A tryptophan on a target helix, with an arginine one turn along and a tyrosine on a nearby loop, marked the binding site examined here. The target was a ryanodine receptor Ryr domain-containing protein from Lachnospiraceae, or possibly one domain of it, and the binder was a helical miniprotein of 90 residues.

Target sequence: MVEKETEKLSDNMWKDLEQIAENVHNAWAQERLRQGWRYGSIYDRTDKTHPSLIPYGDLTELEKQVDRETALQVIRSLIRLGYRIEKE

Starting binder sequence: SKEKRKIFFLIILKIIKKQLQELDENEDLSDEEAAEIFENLKDAFDNVLDEIRENGLLDPEVEKEIAEVLIKVPFFQKDYLYVKLQEAAQ

Predicted complex (target, then binder):
């Protein structure tokens, strides 16, 4: 069923998604650090602090879910353009 | 014309990219206001992608402009979706 494809990822695809989410996090963190952002317990755009500026493995599940949804949105954007994504 | 439609969507993509950068720099907005504006920009980007596909406008120039927005949308989503999910967890 087509509507269920967005809800049904194989175990292998979920493992790949987790790796992509970690890569999203690392790239985001590297750029925010370059911009002068630092870890802080409170998100603050003025003081440039973010609680997620820690290693991916130390993130809460809520924080990891942000990265997973971000990775999924990129994939969905490619699919909207008509790309077909295949794993070798 | 197909060329005029392509130029129109290239301009929209450039506007979306600029507005994302300006949103990140706007210290007068609350986190919730910024997250709402970001969602509107993301929806606009998705609509542009649909229009580009439906009108057969995908070419190397369009792909380049899409990629420049595609990199920024997830980067800013990292912050603004965090705000939204933090609020929902209360």
């Amino acid at each position: 069923m087509v509507e269920k494809e967005t809800e049904k990822l194989s175990d292998n695809m979920w493992k790949d998604l987790e790796q992509i989410a970690e890569n999203v996090h690392n790239a985001w963190a590297q750029e925010r650090l370059r911009q002068g952002w630092r870890y802080g317990s409170i998100y603050d755009r003025t003081d440039k602090t973010h609680p997620s500026l820690i290693p991916y493995g130390d993130l809460t599940e809520l924080e990891k879910q942000v990265d997973r949804e971000t990775a999924l949105q990129v994939i969905r954007s490619l699919i909207r353009l008509g790309y077909r994504i295949e794993k070798e | 014309s197909k060329e005029k439609r392509k130029i129109f969507f290239l301009i929209i993509l450039k506007i979306i990219k600029k507005q994302l950068q300006e949103l990140d720099e706007n210290e007068d907005l609350s986190d919730e206001e910024a997250a709402e504006i970001f969602e509107n920009l993301k929806d606009a980007f998705d609509n542009v992608l649909d229009e580009i596909r439906e009108n057969g406008l995908l070419d190397p120039e369009v792909e380049k402009e899409i990629a420049e927005v595609l990199i920024k949308v997830p980067f800013f989503q990292k912050d603004y979706l965090y705000v939204k999910l933090q609020e929902a967890a209360q």

All structures and outcomes were computed predictions of the interface, and none was tested by experiment. At each step, replacements were made in the parent, the best binder up to that point.

Step 1 made the replacement D24E in binder helix 1, where the aspartate formed a salt bridge with target R32. The variant ranked lower than the parent. The longer glutamate kept the bridge, so the contacts did not explain the decline.

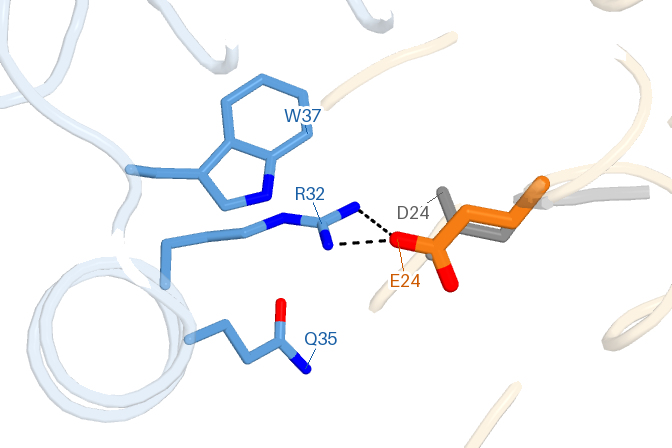
D24E near target R32, Q35 and W37, with the old side chain in gray, the new one in orange and target residues in blue. In every panel, a dashed line is a polar contact in that particular model; the text counts only contacts that most of the models share.

Step 2 introduced D46N in helix 2, at an aspartate that hydrogen-bonded to target Q73 and lay against target R80. Predicted affinity fell sharply. The asparagine stayed against R80 but lost the bond to Q73. Removing a negative charge beside an arginine probably contributed, although contacts also shifted elsewhere.

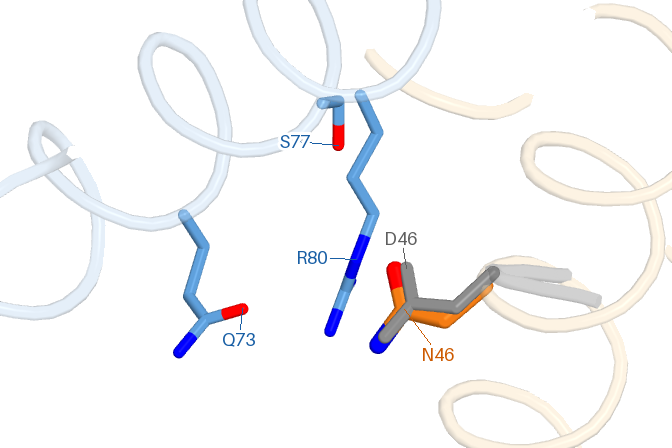
D46N beside target Q73, S77 and R80.

Step 3 combined D24E with L58Y, changing the partner of target R32 and a loop leucine that grazed target L81. The pair was predicted to be harmful. E24 only brushed target R32, Q35 and R45, and the tyrosine added no firm contact. Since D24E had already ranked lower alone, the effect of L58Y was unclear.

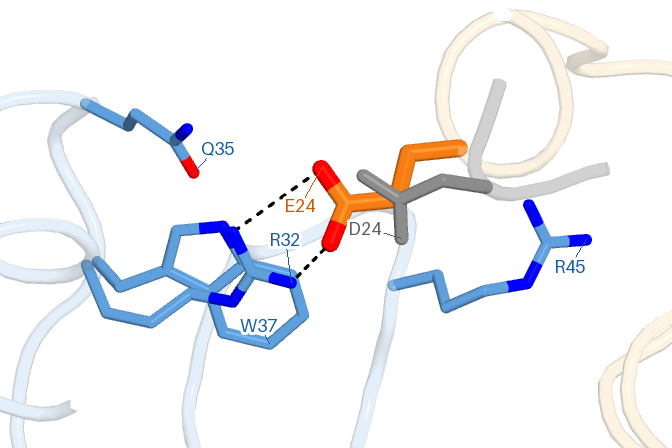
D24E with target R32, Q35, W37 and R45.

In step 4, I66M replaced a helix 3 isoleucine that rested on target L81. This design ranked far lower. Methionine still reached that leucine, but binder D46 and R53 lost hydrogen bonds to target Q73 and the I79 backbone, respectively. The more rigid, β-branched isoleucine may have supported the surrounding packing better.

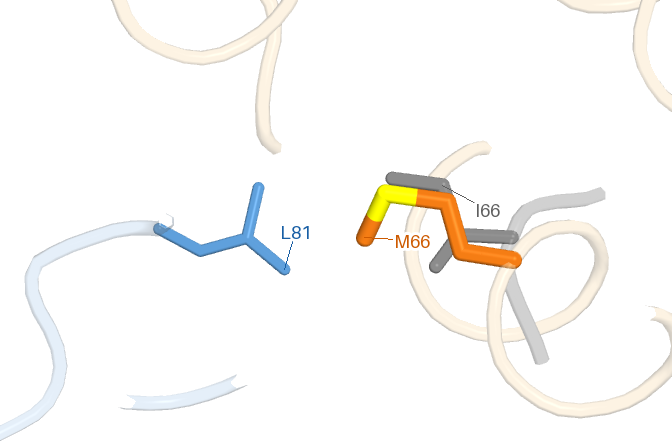
I66M next to target L81.

Step 5 tested E27T in the loop after binder helix 1, where the glutamate had no lasting contact with the target. Predicted affinity rose, and the variant became the parent. The threonine settled against target T46, suggesting that a short, uncharged side chain fitted this target loop better.

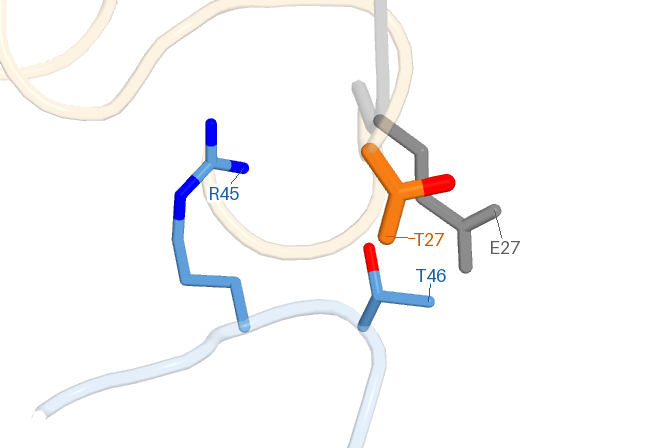
E27T beside target R45 and T46.

Step 6 paired D46N with Q77F. In the new parent, D46 formed a salt bridge with target R80, while Q77 in helix 3 touched target Q73. The combination ranked far lower. It could not be placed reliably on the target, leaving no contacts to interpret, although the earlier result made D46N a plausible contributor.

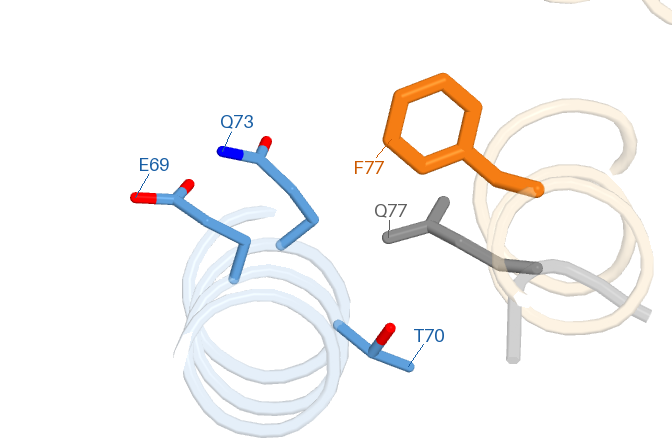
Q77F with target E69, T70 and Q73.

Step 7 made two replacements in helix 3, P74A and Q86V. The proline had rested against target V74, and the glutamine had scarcely reached target L62. The design ranked higher, and both replacements were carried forward with E27T. V86 packed against target L62 and E63, while A74 only grazed target T70 and V74. Binder Q77 and L85 also gained contacts with target T70 and V66, respectively. Removing a proline may have relaxed the helix, and valine may have improved nonpolar packing, but neither change was tested alone.

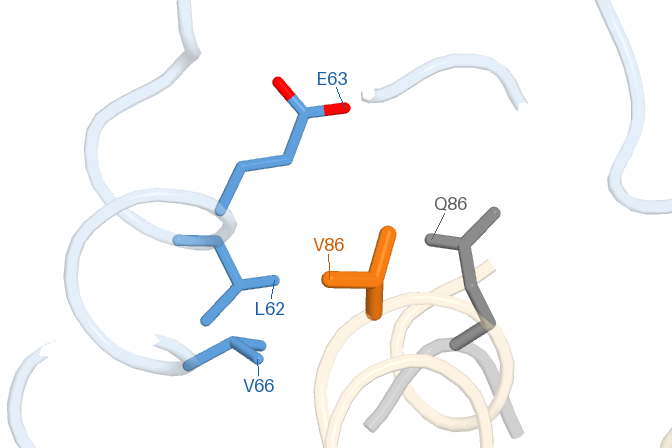
Q86V near target L62, E63 and V66.

Step 8 combined D24E with R53N. D24 now bonded to target Q35 as well as R32, and R53 in helix 2 hydrogen-bonded to the target R80 backbone while touching target L81 and G82. The ranking was essentially unchanged, and the parent was retained. E24 kept both interactions and N53 gave up only G82, so the replacements apparently preserved what mattered.

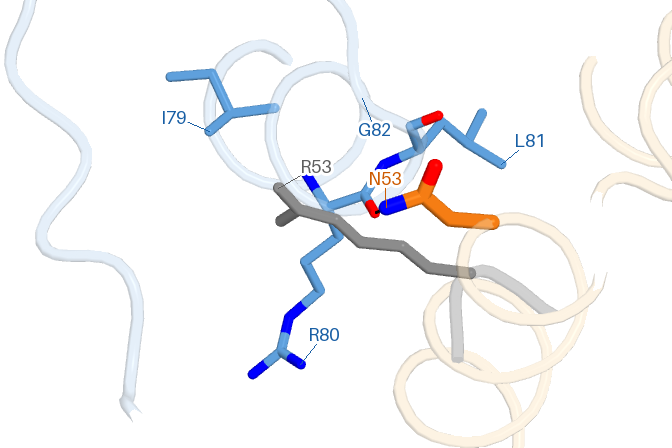
R53N beside target I79, R80, L81 and G82.

In step 9, A34I and D46N altered helix 2 residues that lay against target R45 and R80, respectively. Together they were predicted to be harmless, but they were not adopted. N46 remained on R80, I34 made only glancing contact with R45, and binder D24 gained a salt bridge to that arginine. Any compensation between the replacements was uncertain.

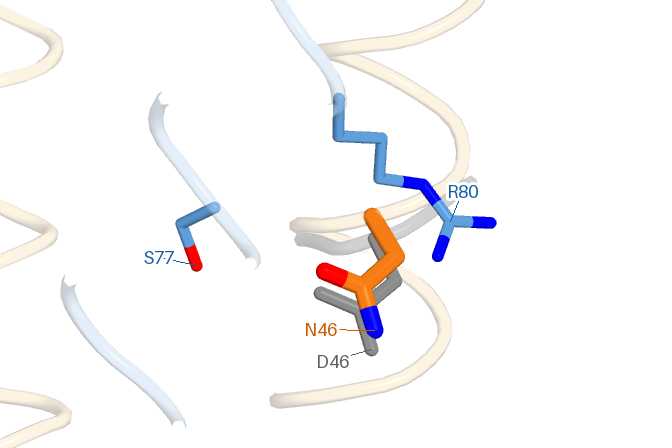
D46N with target S77 and R80.

Step 10 applied D46N alone, at the aspartate that rested on target R80. Predicted affinity fell. Asparagine kept that contact, and this parent had no bond from D46 to target Q73 to lose, which pointed to charge as the likely cause. A34I may therefore have offset the cost in the preceding step.

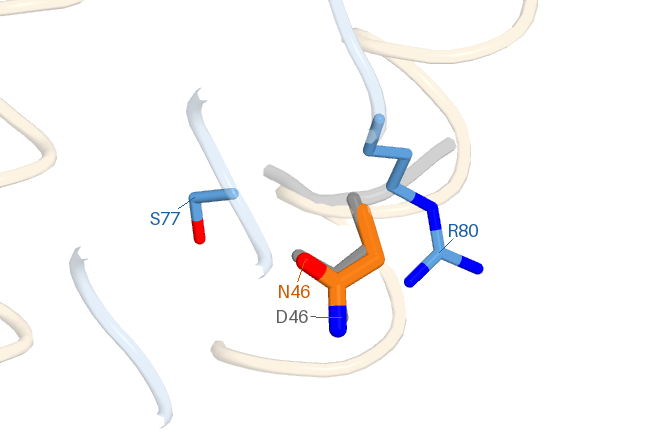
D46N near target S77 and R80.

Step 11 returned to D24E alone, with the aspartate engaging target R32 and Q35. The variant ranked level with the parent and was set aside. Glutamate reproduced both the salt bridge and the hydrogen bond. Its extra length seemed tolerable in this background, unlike in the starting design.

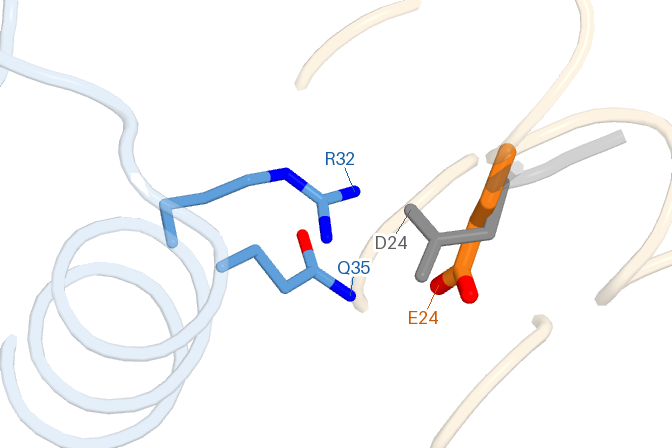
D24E beside target R32 and Q35.

Step 12 introduced A34Q and F76L, at an alanine touching target R45 and a helix 3 phenylalanine that skimmed target R32. Predicted affinity held steady, and neither replacement was kept. Q34 still met R45, while L76 had no persistent target contact. The phenylalanine had probably contributed little to the interface.

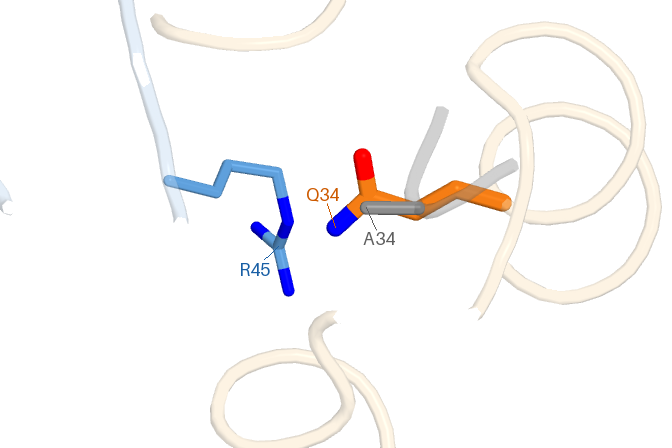
A34Q next to target R45.

In step 13, D31M and L58Q changed a helix 2 residue lying against target Y43 and a loop residue lying against target Y83. The pair was predicted to be harmless, and the parent stayed in place. M31 touched both Y43 and R45 of the target, whereas Q58 lost its contact. Gains and losses may have cancelled.

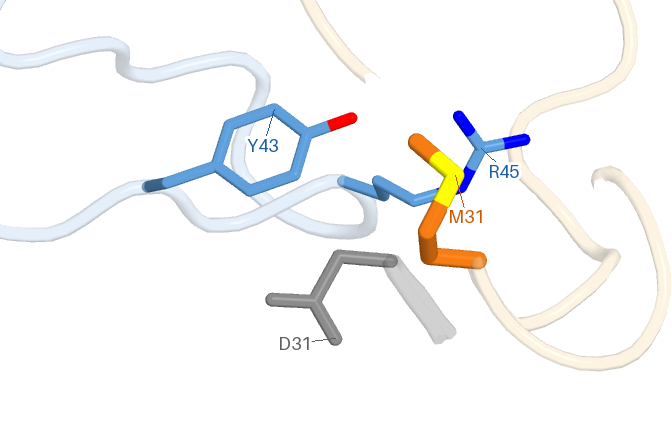
D31M with target Y43 and R45.

Step 14 combined L49S with D79I. L49 in helix 2 packed against target S77 and L81. D79 in helix 3 hydrogen-bonded to target W28 and H50, touched Y43 and formed a salt bridge with R32. Predicted affinity fell steeply, and the prediction gave no dependable arrangement of the complex. Serine would offer little nonpolar surface, and isoleucine could make none of the aspartate's side-chain bonds, so either replacement could have been responsible.

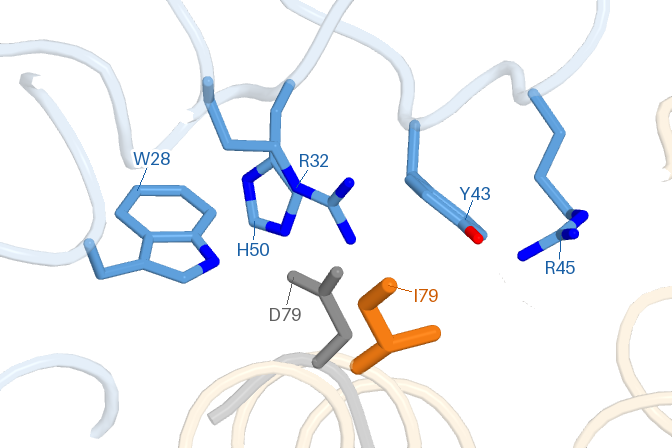
D79I among target W28, R32, Y43, R45 and H50.

Step 15 tested L49F and I66L at two residues that converged on target L81, with L49 also touching target S77. The variant ranked lower. F49 lay against target R80 and L81 but no longer S77, and L66 hardly reached L81. This patch seemed to depend on side-chain shape as well as hydrophobicity, though the two effects could not be separated.

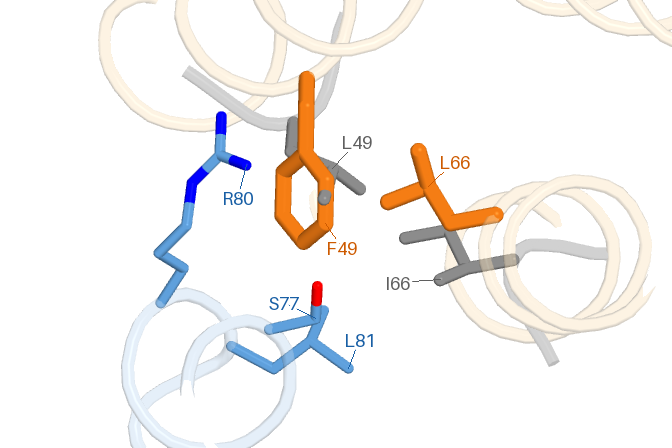
L49F and I66L beside target S77, R80 and L81.

Step 16 made Q77F alone, where the glutamine contacted target T70 and Q73. The ranking hardly moved, and the replacement was not retained. Phenylalanine met the same residues, suggesting a permissive position. This cast further suspicion on D46N in step 6, although the parent had changed since then.

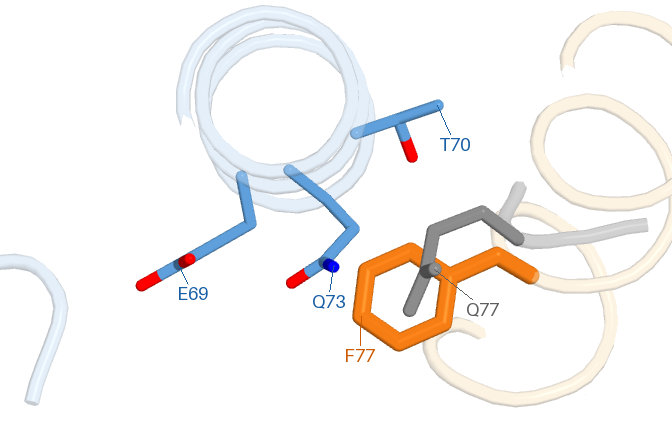
Q77F near target E69, T70 and Q73.

Step 17 isolated R53N, at the arginine that bonded to the target R80 backbone and touched target L81 and G82. Predicted affinity was about the same, and the parent was kept. Asparagine preserved the hydrogen bond and the leucine contact, while binder K42 and D46 gained polar interactions with target Q73 and R80, respectively. The arginine's length and charge appeared dispensable.

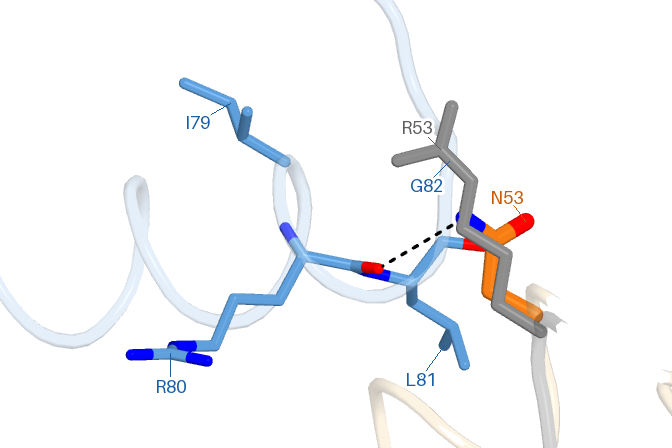
R53N with target I79, R80, L81 and G82.

The best design overall came from step 7 and carried E27T, P74A and Q86V. It ranked far higher than the starting binder, and its interface was predicted with confidence.

Final binder sequence: SKEKRKIFFLIILKIIKKQLQELDENTDLSDEEAAEIFENLKDAFDNVLDEIRENGLLDPEVEKEIAEVLIKVAFFQKDYLYVKLVEAAQ

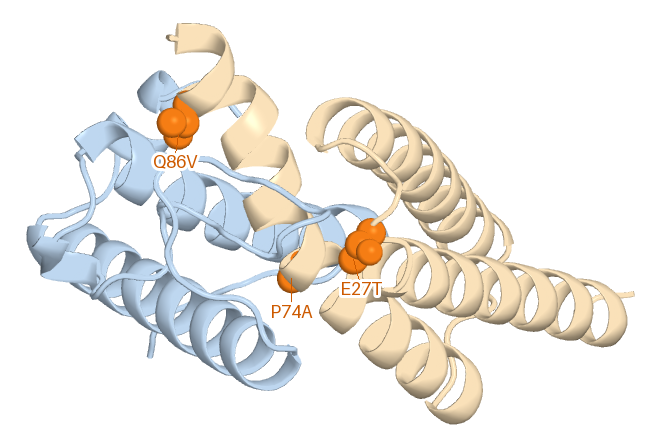
The final complex, with the target in pale blue, the binder in pale orange and the side chains that differ from the start as orange spheres.

Taken together, the predictions favored a binder that laid helix 3 across the aromatic patch around target W28 and Y43. Binder F75 packed against W28, and Y82 and V83 against Y43. Binder K78 bonded to target H25 and D67, and binder D79 to target W28, H50 and R32. This mixture of nonpolar packing and complementary charge appeared to carry the interface, although only D79 was varied, and never alone. Along the same helix, alanine at 74 and valine at 86 were favored as a pair. In the binder's first loop, a small threonine at 27 suited the target loop at R45 and T46.

Around target R80 and L81, the predictions favored aspartate at binder position 46, alongside the salt bridge from D50, and leucine and isoleucine at 49 and 66. Position 24 accepted either acid opposite target R32 in the later parent, though glutamate never helped, and positions 53 and 77 tolerated quite different side chains. The changes to avoid were neutralizing D46, reshaping the packing around target L81, and removing the L49 packing together with the D79 carboxylate.